# Tuning an antibody against a DUF1905 protein

The target is a DUF1905 domain-containing protein from Propionibacteriales.

Target sequence: MEDFSFTAELWQWEAQTTSSWFFVSLPADLADDLRMEAGPPRGFGSIRVEVVIGSSVWKTSVFPSDGTFVLPVKKPVRVKEGIDPGDTVEVSVRPIDD

Starting Fv, numbered sequentially along each chain: VH: QVQLVQSGAEVKKPGASVKVSCKASGYIHDVSLYGWFRQAPGQGLEWIGDIDPDEGETNYNEIFKGKATMTADTSTNTAYMELSSLRSEDTAVYYCSRLDFFPQGLYWGQGTLVTVSS VL: DIQMTQRPDSLSASVGDRVTMSCKSSQSLSERSPFGNYWTWYQQKPGQPPKLLIYWTSKRFSGVPDRFSGSGSGTDFTFTISSLQPEDIATYYCQNPQYPWITFGQGTKVEIK

All structures and mutation effects here are computed predictions, not measurements.

## 1. CDR-H3

Problem: Might the heavy Q104G variant be expected to bind more poorly?

Solution: No; predicted binding is similar. Heavy Q104 only grazes target F44, so removing its side chain gives up little. The starting design remains the template, our running best.

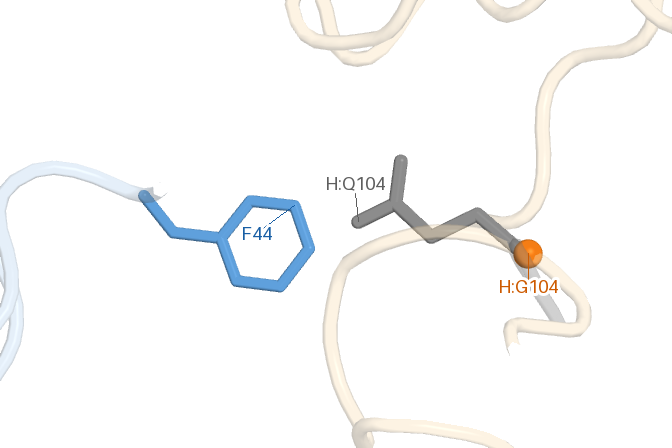
Heavy Q104G beside target F44, with the old side chain gray, the new orange and the target blue. These views use one predicted model apiece and draw its polar contacts as dashes; the discussion ignores those that don't recur across predictions.

## 2. CDR-L1

Problem: Is the predicted effect of light F35L on affinity positive, negative or null?

Solution: Null. The phenylalanine rests against target F23, S65 and V70, while leucine meets target F63 instead. One hydrophobic contact may compensate for another.

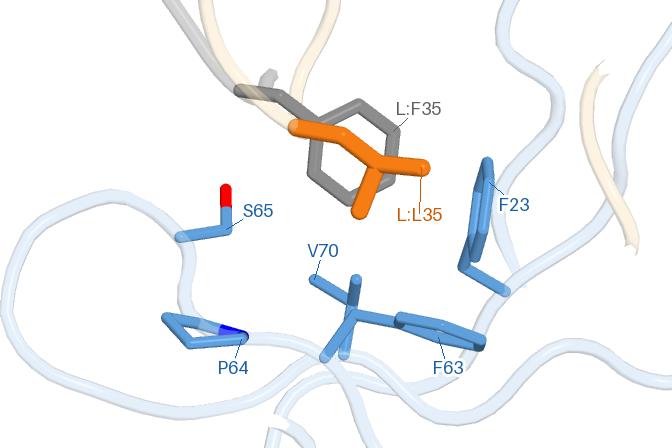
Light F35L with target F23, F63, S65 and V70.

## 3. CDR-H1, H3 and L1

Problem: Heavy Y27F and D100E, light R32S and S33P: keep or toss?

Solution: Predicted binding is unaffected, so the template stays. Heavy 27 loses its hydroxyl and its hydrogen bond to target D98. Heavy E100 holds target F44 but not F63. The backbone hydrogen bond to target W13 simply passes from light 32 to 33.

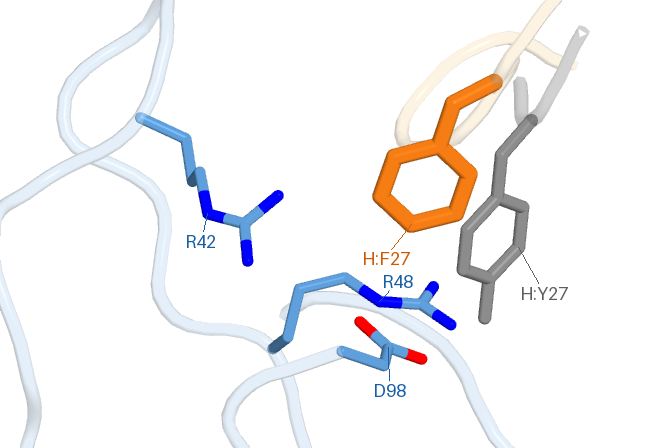
Heavy Y27F with target R42, R48 and D98.

## 4. CDR-L3

Problem: Does light W101F strengthen or weaken the modelled complex?

Solution: It does neither. Neither ring makes lasting contact with the target, which probably explains the indifference.

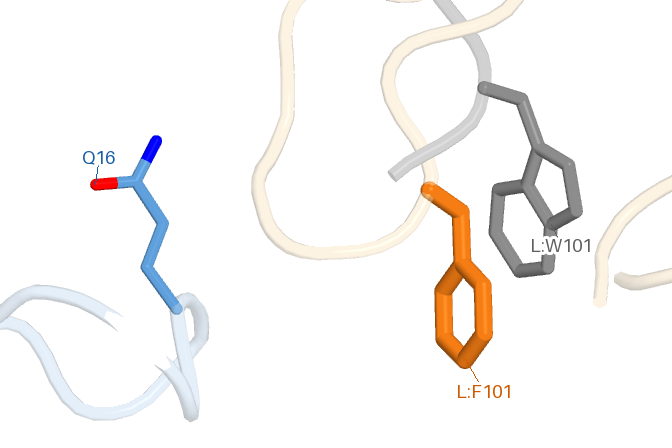
Light W101F near target Q16.

## 5. CDR-H1

Problem: Could you say whether heavy D30E is favourable for binding?

Solution: It is predicted to be neutral. The longer acid loses both a salt bridge to target R48 and a hydrogen bond to target S61. Such polar pairs may gain little over contact with water.

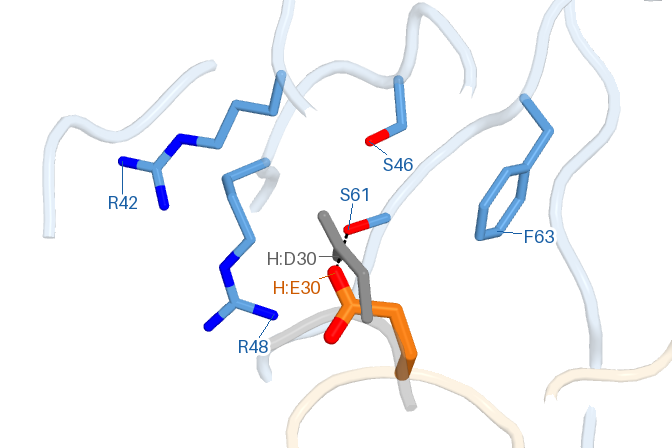
Heavy D30E with target S46, R48 and S61.

## 6. CDR-H1

Problem: Might heavy Y27Q be expected to bind more poorly?

Solution: No; binding should be similar. Glutamine gives up the tyrosine's packing and hydrogen bond with target D98, suggesting that this terminal residue is a dispensable partner.

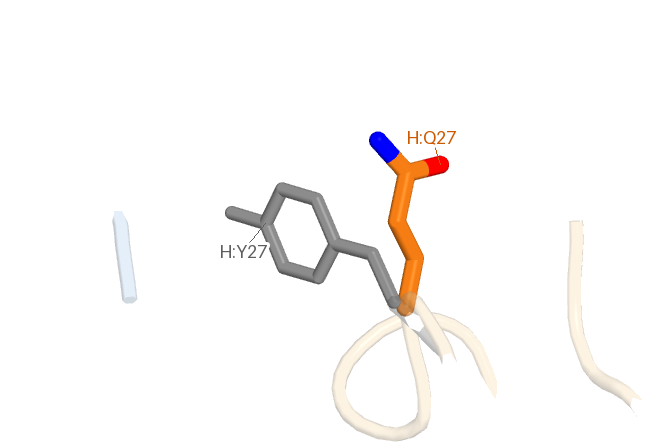
Heavy Y27Q, with the old binder overlaid on the new pose and no target residue near enough to draw.

## 7. CDR-L2

Problem: Is the predicted effect of light F61H positive, negative or null?

Solution: Null. Phenylalanine lies against target G43, and the smaller, more polar histidine just brushes it. That contact seems to contribute little.

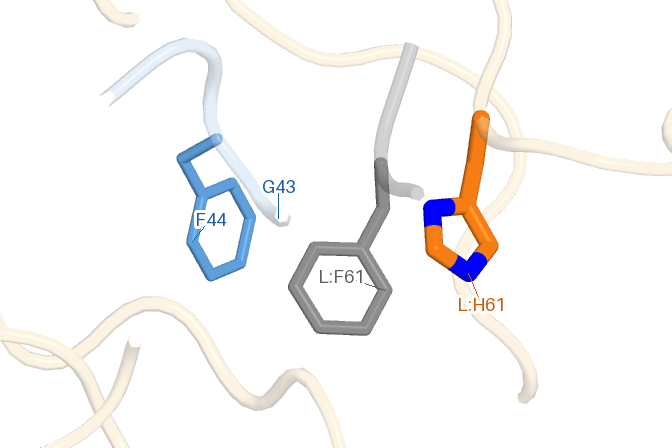
Light F61H with target G43 and F44.

## 8. CDR-L1

Problem: Light Y38F: keep or toss, binding-wise?

Solution: Either, as predicted binding is unchanged; the template keeps tyrosine. Without its hydroxyl, the ring loses steady contact with target W13, at no apparent cost.

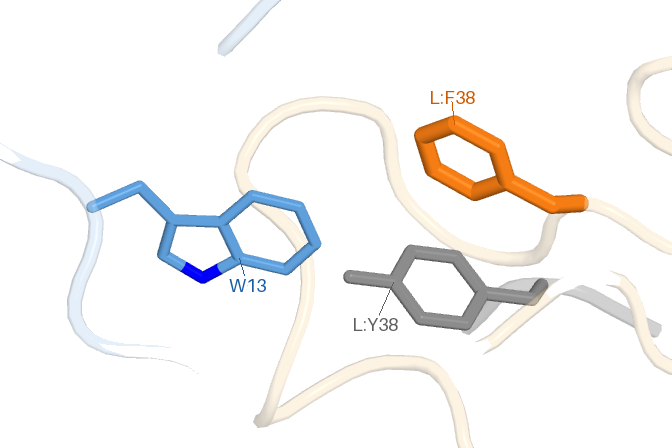
Light Y38F beside target W13.

## 9. CDR-L2

Problem: Does light F61W strengthen or weaken the modelled complex?

Solution: Neither. The larger ring reaches target F44 as well as G43, but without benefit. Like histidine, it suggests a position tolerant of different rings.

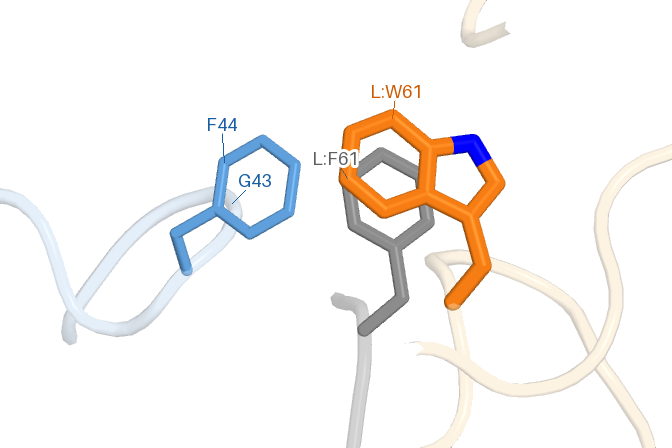
Light F61W with target G43 and F44.

## 10. CDR-H3, L1 and L3

Problem: Are heavy F102I and L106G, with light S33D and Y99N, favourable for binding?

Solution: Yes, they are predicted to be favourable, and all four enter the template. Light 99 trades packing on target T17 for a hydrogen bond to T18, a good match of amide and hydroxyl. Heavy I102 still meets target W13, which heavy F101 now reaches too. Meanwhile, heavy G106 and light D33 loosen their contacts with target F44 and W13, respectively. The new contacts may outweigh these losses, but no single mutation can claim the credit.

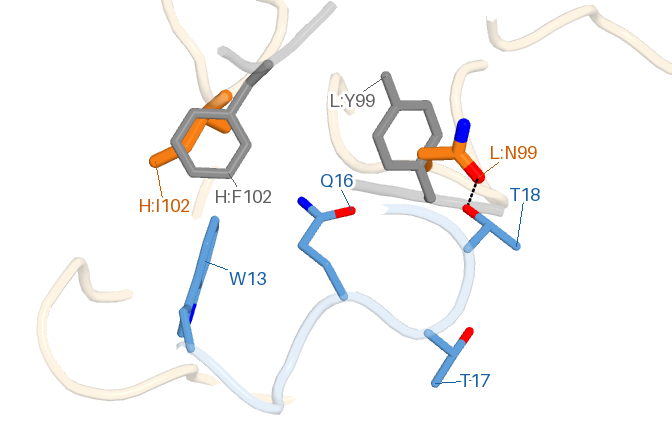
Light Y99N and heavy F102I with target W13, T17 and T18.

## 11. CDR-H1, H3 and L1

Problem: Might a variant with heavy Y27L, D30E and F101V plus light F35N be expected to bind more poorly?

Solution: Yes, far poorer binding is expected, and no reliable binding mode emerges. In the template, heavy F101 and light F35 together cover target W13, W21, F23, F63 and V70. Removing both rings from this hydrophobic patch is a plausible cause. Heavy 27 and 30 tolerated changes earlier, although heavy D30 has since acquired hydrogen bonds to target S46 and the F44 backbone.

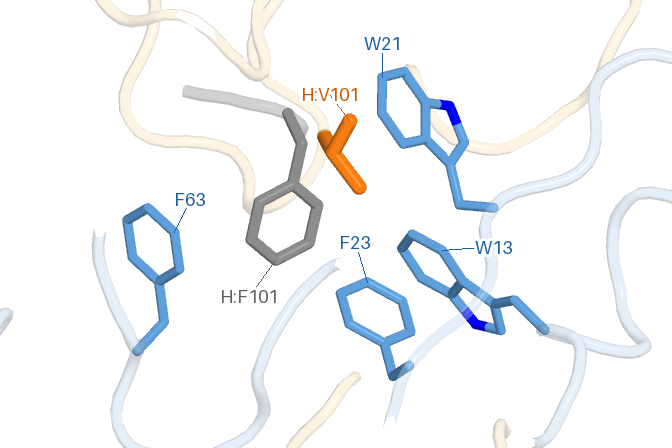
Heavy F101V with target W13, W21, F23 and F63.

## 12. CDR-L1

Problem: On this template, is the predicted effect of light Y38F positive, negative or null?

Solution: Null, so tyrosine stays. Both rings rest on target W13 this time, and the hydroxyl appears to matter little.

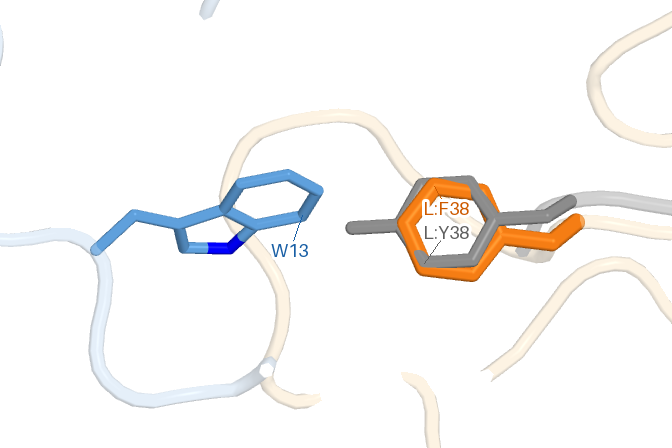
Light Y38F beside target W13.

## 13. CDR-H1, H3 and L1

Problem: Heavy H29D, D100N and F101V, with light F35G: keep or toss?

Solution: Toss; predicted binding worsens, and the binder shifts position. Heavy V101 still meets target W21, F23 and F63 but loses W13. Light G35 swaps its packing for a backbone hydrogen bond to target S65. Heavy D29 and N100 retain their contacts with target R48 and F44, respectively. The same two rings are gone as in variant 11, again implicating lost hydrophobic cover.

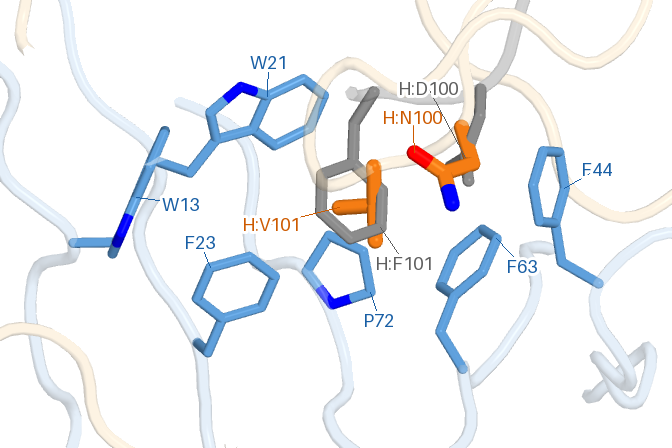
Heavy F101V and D100N with target W13, W21, F23, F44 and F63.

## 14. CDR-H2, H3, L1 and L2

Problem: Do heavy N59T and G106E, with light P34E and F61R, strengthen or weaken the modelled complex?

Solution: They weaken it greatly, leaving no dependable pose. In the template, light P34 sits against target W11, while light F61 and, more loosely, heavy G106 adjoin target F44. Three new charges beside these rings could be costly to bury. The hydrogen bond from heavy N59 to target S19 is also at stake, so the blame cannot be assigned.

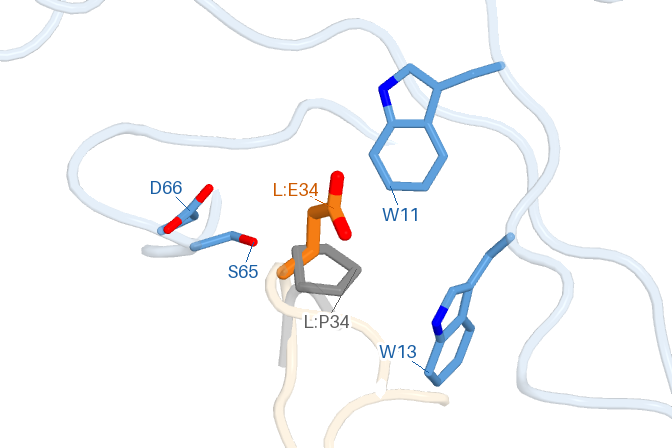
Light P34E with target W11, W13, S65 and D66.

## 15. Light framework

Problem: Could you say whether light Y55K is favourable for binding?

Solution: No, it is predicted to be unfavourable. Tyrosine both packs against target F44 and hydrogen-bonds to its backbone, whereas lysine hardly reaches it. Heavy D54 also loses its salt bridge to target K74. The ring and hydroxyl seem well suited to holding the F44 loop.

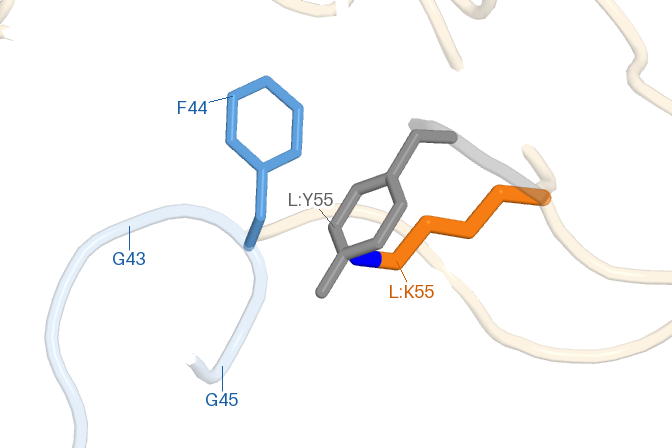
Light Y55K with target G43, F44 and G45.

## 16. CDR-H3 and L1

Problem: Might a variant with heavy D100N and light E31D, P34F and F35K be expected to bind more poorly?

Solution: No; it should bind better, and it becomes the template. The aromatic ring effectively moves one position along. Light F34 covers target W11, W13, F23, S65 and V70, while light K35 only skims target D66. Light D31 gains a hydrogen bond to target W13, and light D33 now bonds to the backbone of target E14 and A15. Heavy N100 stays on target F44. The relocated ring and the polar bonds may both help, but their effects are not separated.

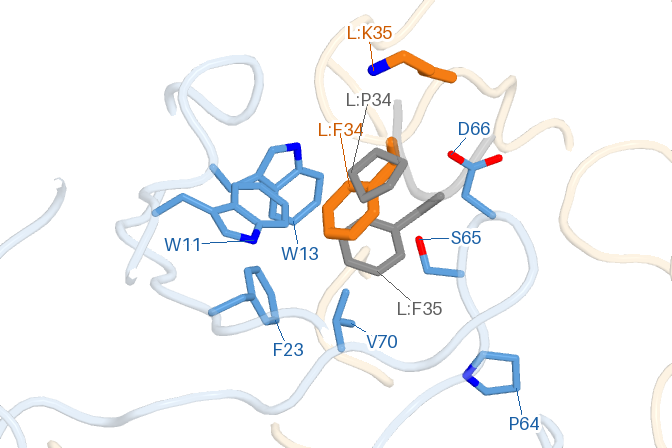
Light P34F and F35K with target W11, W13, F23, S65, D66 and V70.

## 17. CDR-L1

Problem: With CDR-L1 remodelled, is the predicted effect of light Y38F positive, negative or null?

Solution: Positive, and it joins the template. Here tyrosine only grazes target W13, while phenylalanine packs against it. The mutation was neutral twice before, so its benefit probably depends on the changed surroundings, which may suit a ring without a hydroxyl.

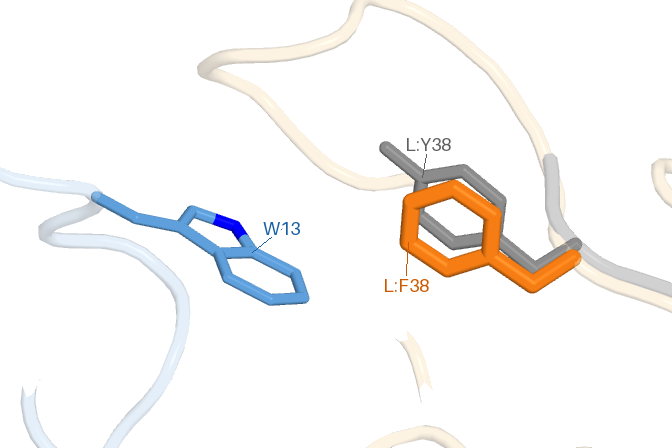
Light Y38F beside target W13.

## The resulting design

Variant 17 is the best overall. It carries heavy D100N, F102I and L106G, and light E31D, S33D, P34F, F35K, Y38F and Y99N. It is predicted to bind far better than the start, with moderate confidence in the modelled interface.

Final sequence: VH: QVQLVQSGAEVKKPGASVKVSCKASGYIHDVSLYGWFRQAPGQGLEWIGDIDPDEGETNYNEIFKGKATMTADTSTNTAYMELSSLRSEDTAVYYCSRLNFIPQGGYWGQGTLVTVSS VL: DIQMTQRPDSLSASVGDRVTMSCKSSQSLSDRDFKGNFWTWYQQKPGQPPKLLIYWTSKRFSGVPDRFSGSGSGTDFTFTISSLQPEDIATYYCQNPQNPWITFGQGTKVEIK

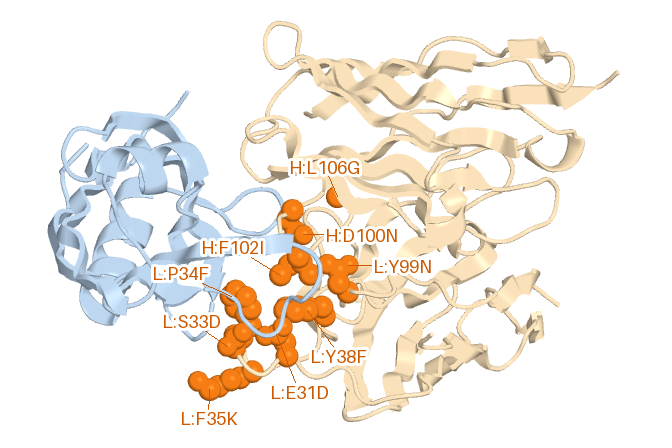
The final complex, with the target pale blue, the binder pale orange and the mutated side chains as orange spheres.

## What this target wants

The predictions favor aromatic cover over target W11, W13, W21, F23, F63 and V70. Heavy F101 and light F34 supply most of it, and light F38 adds a ring against target W13. Target F44 is a second anchor, where light Y55 offers both packing and a backbone hydrogen bond.

Around these patches, the best design uses short polar side chains: light D31 and D33 for the target's W13–A15 loop, and light N99 for target T18. Heavy D52 and D54 pair with target K74, though neither is tested by mutation.

Heavy 27, 30 and 104 and light 61 and 101 tolerate the single changes tried on the starting design. The predictions argue against lysine at light 55 and, less conclusively, against stripping both central rings or adding several charges beside target W11 and F44.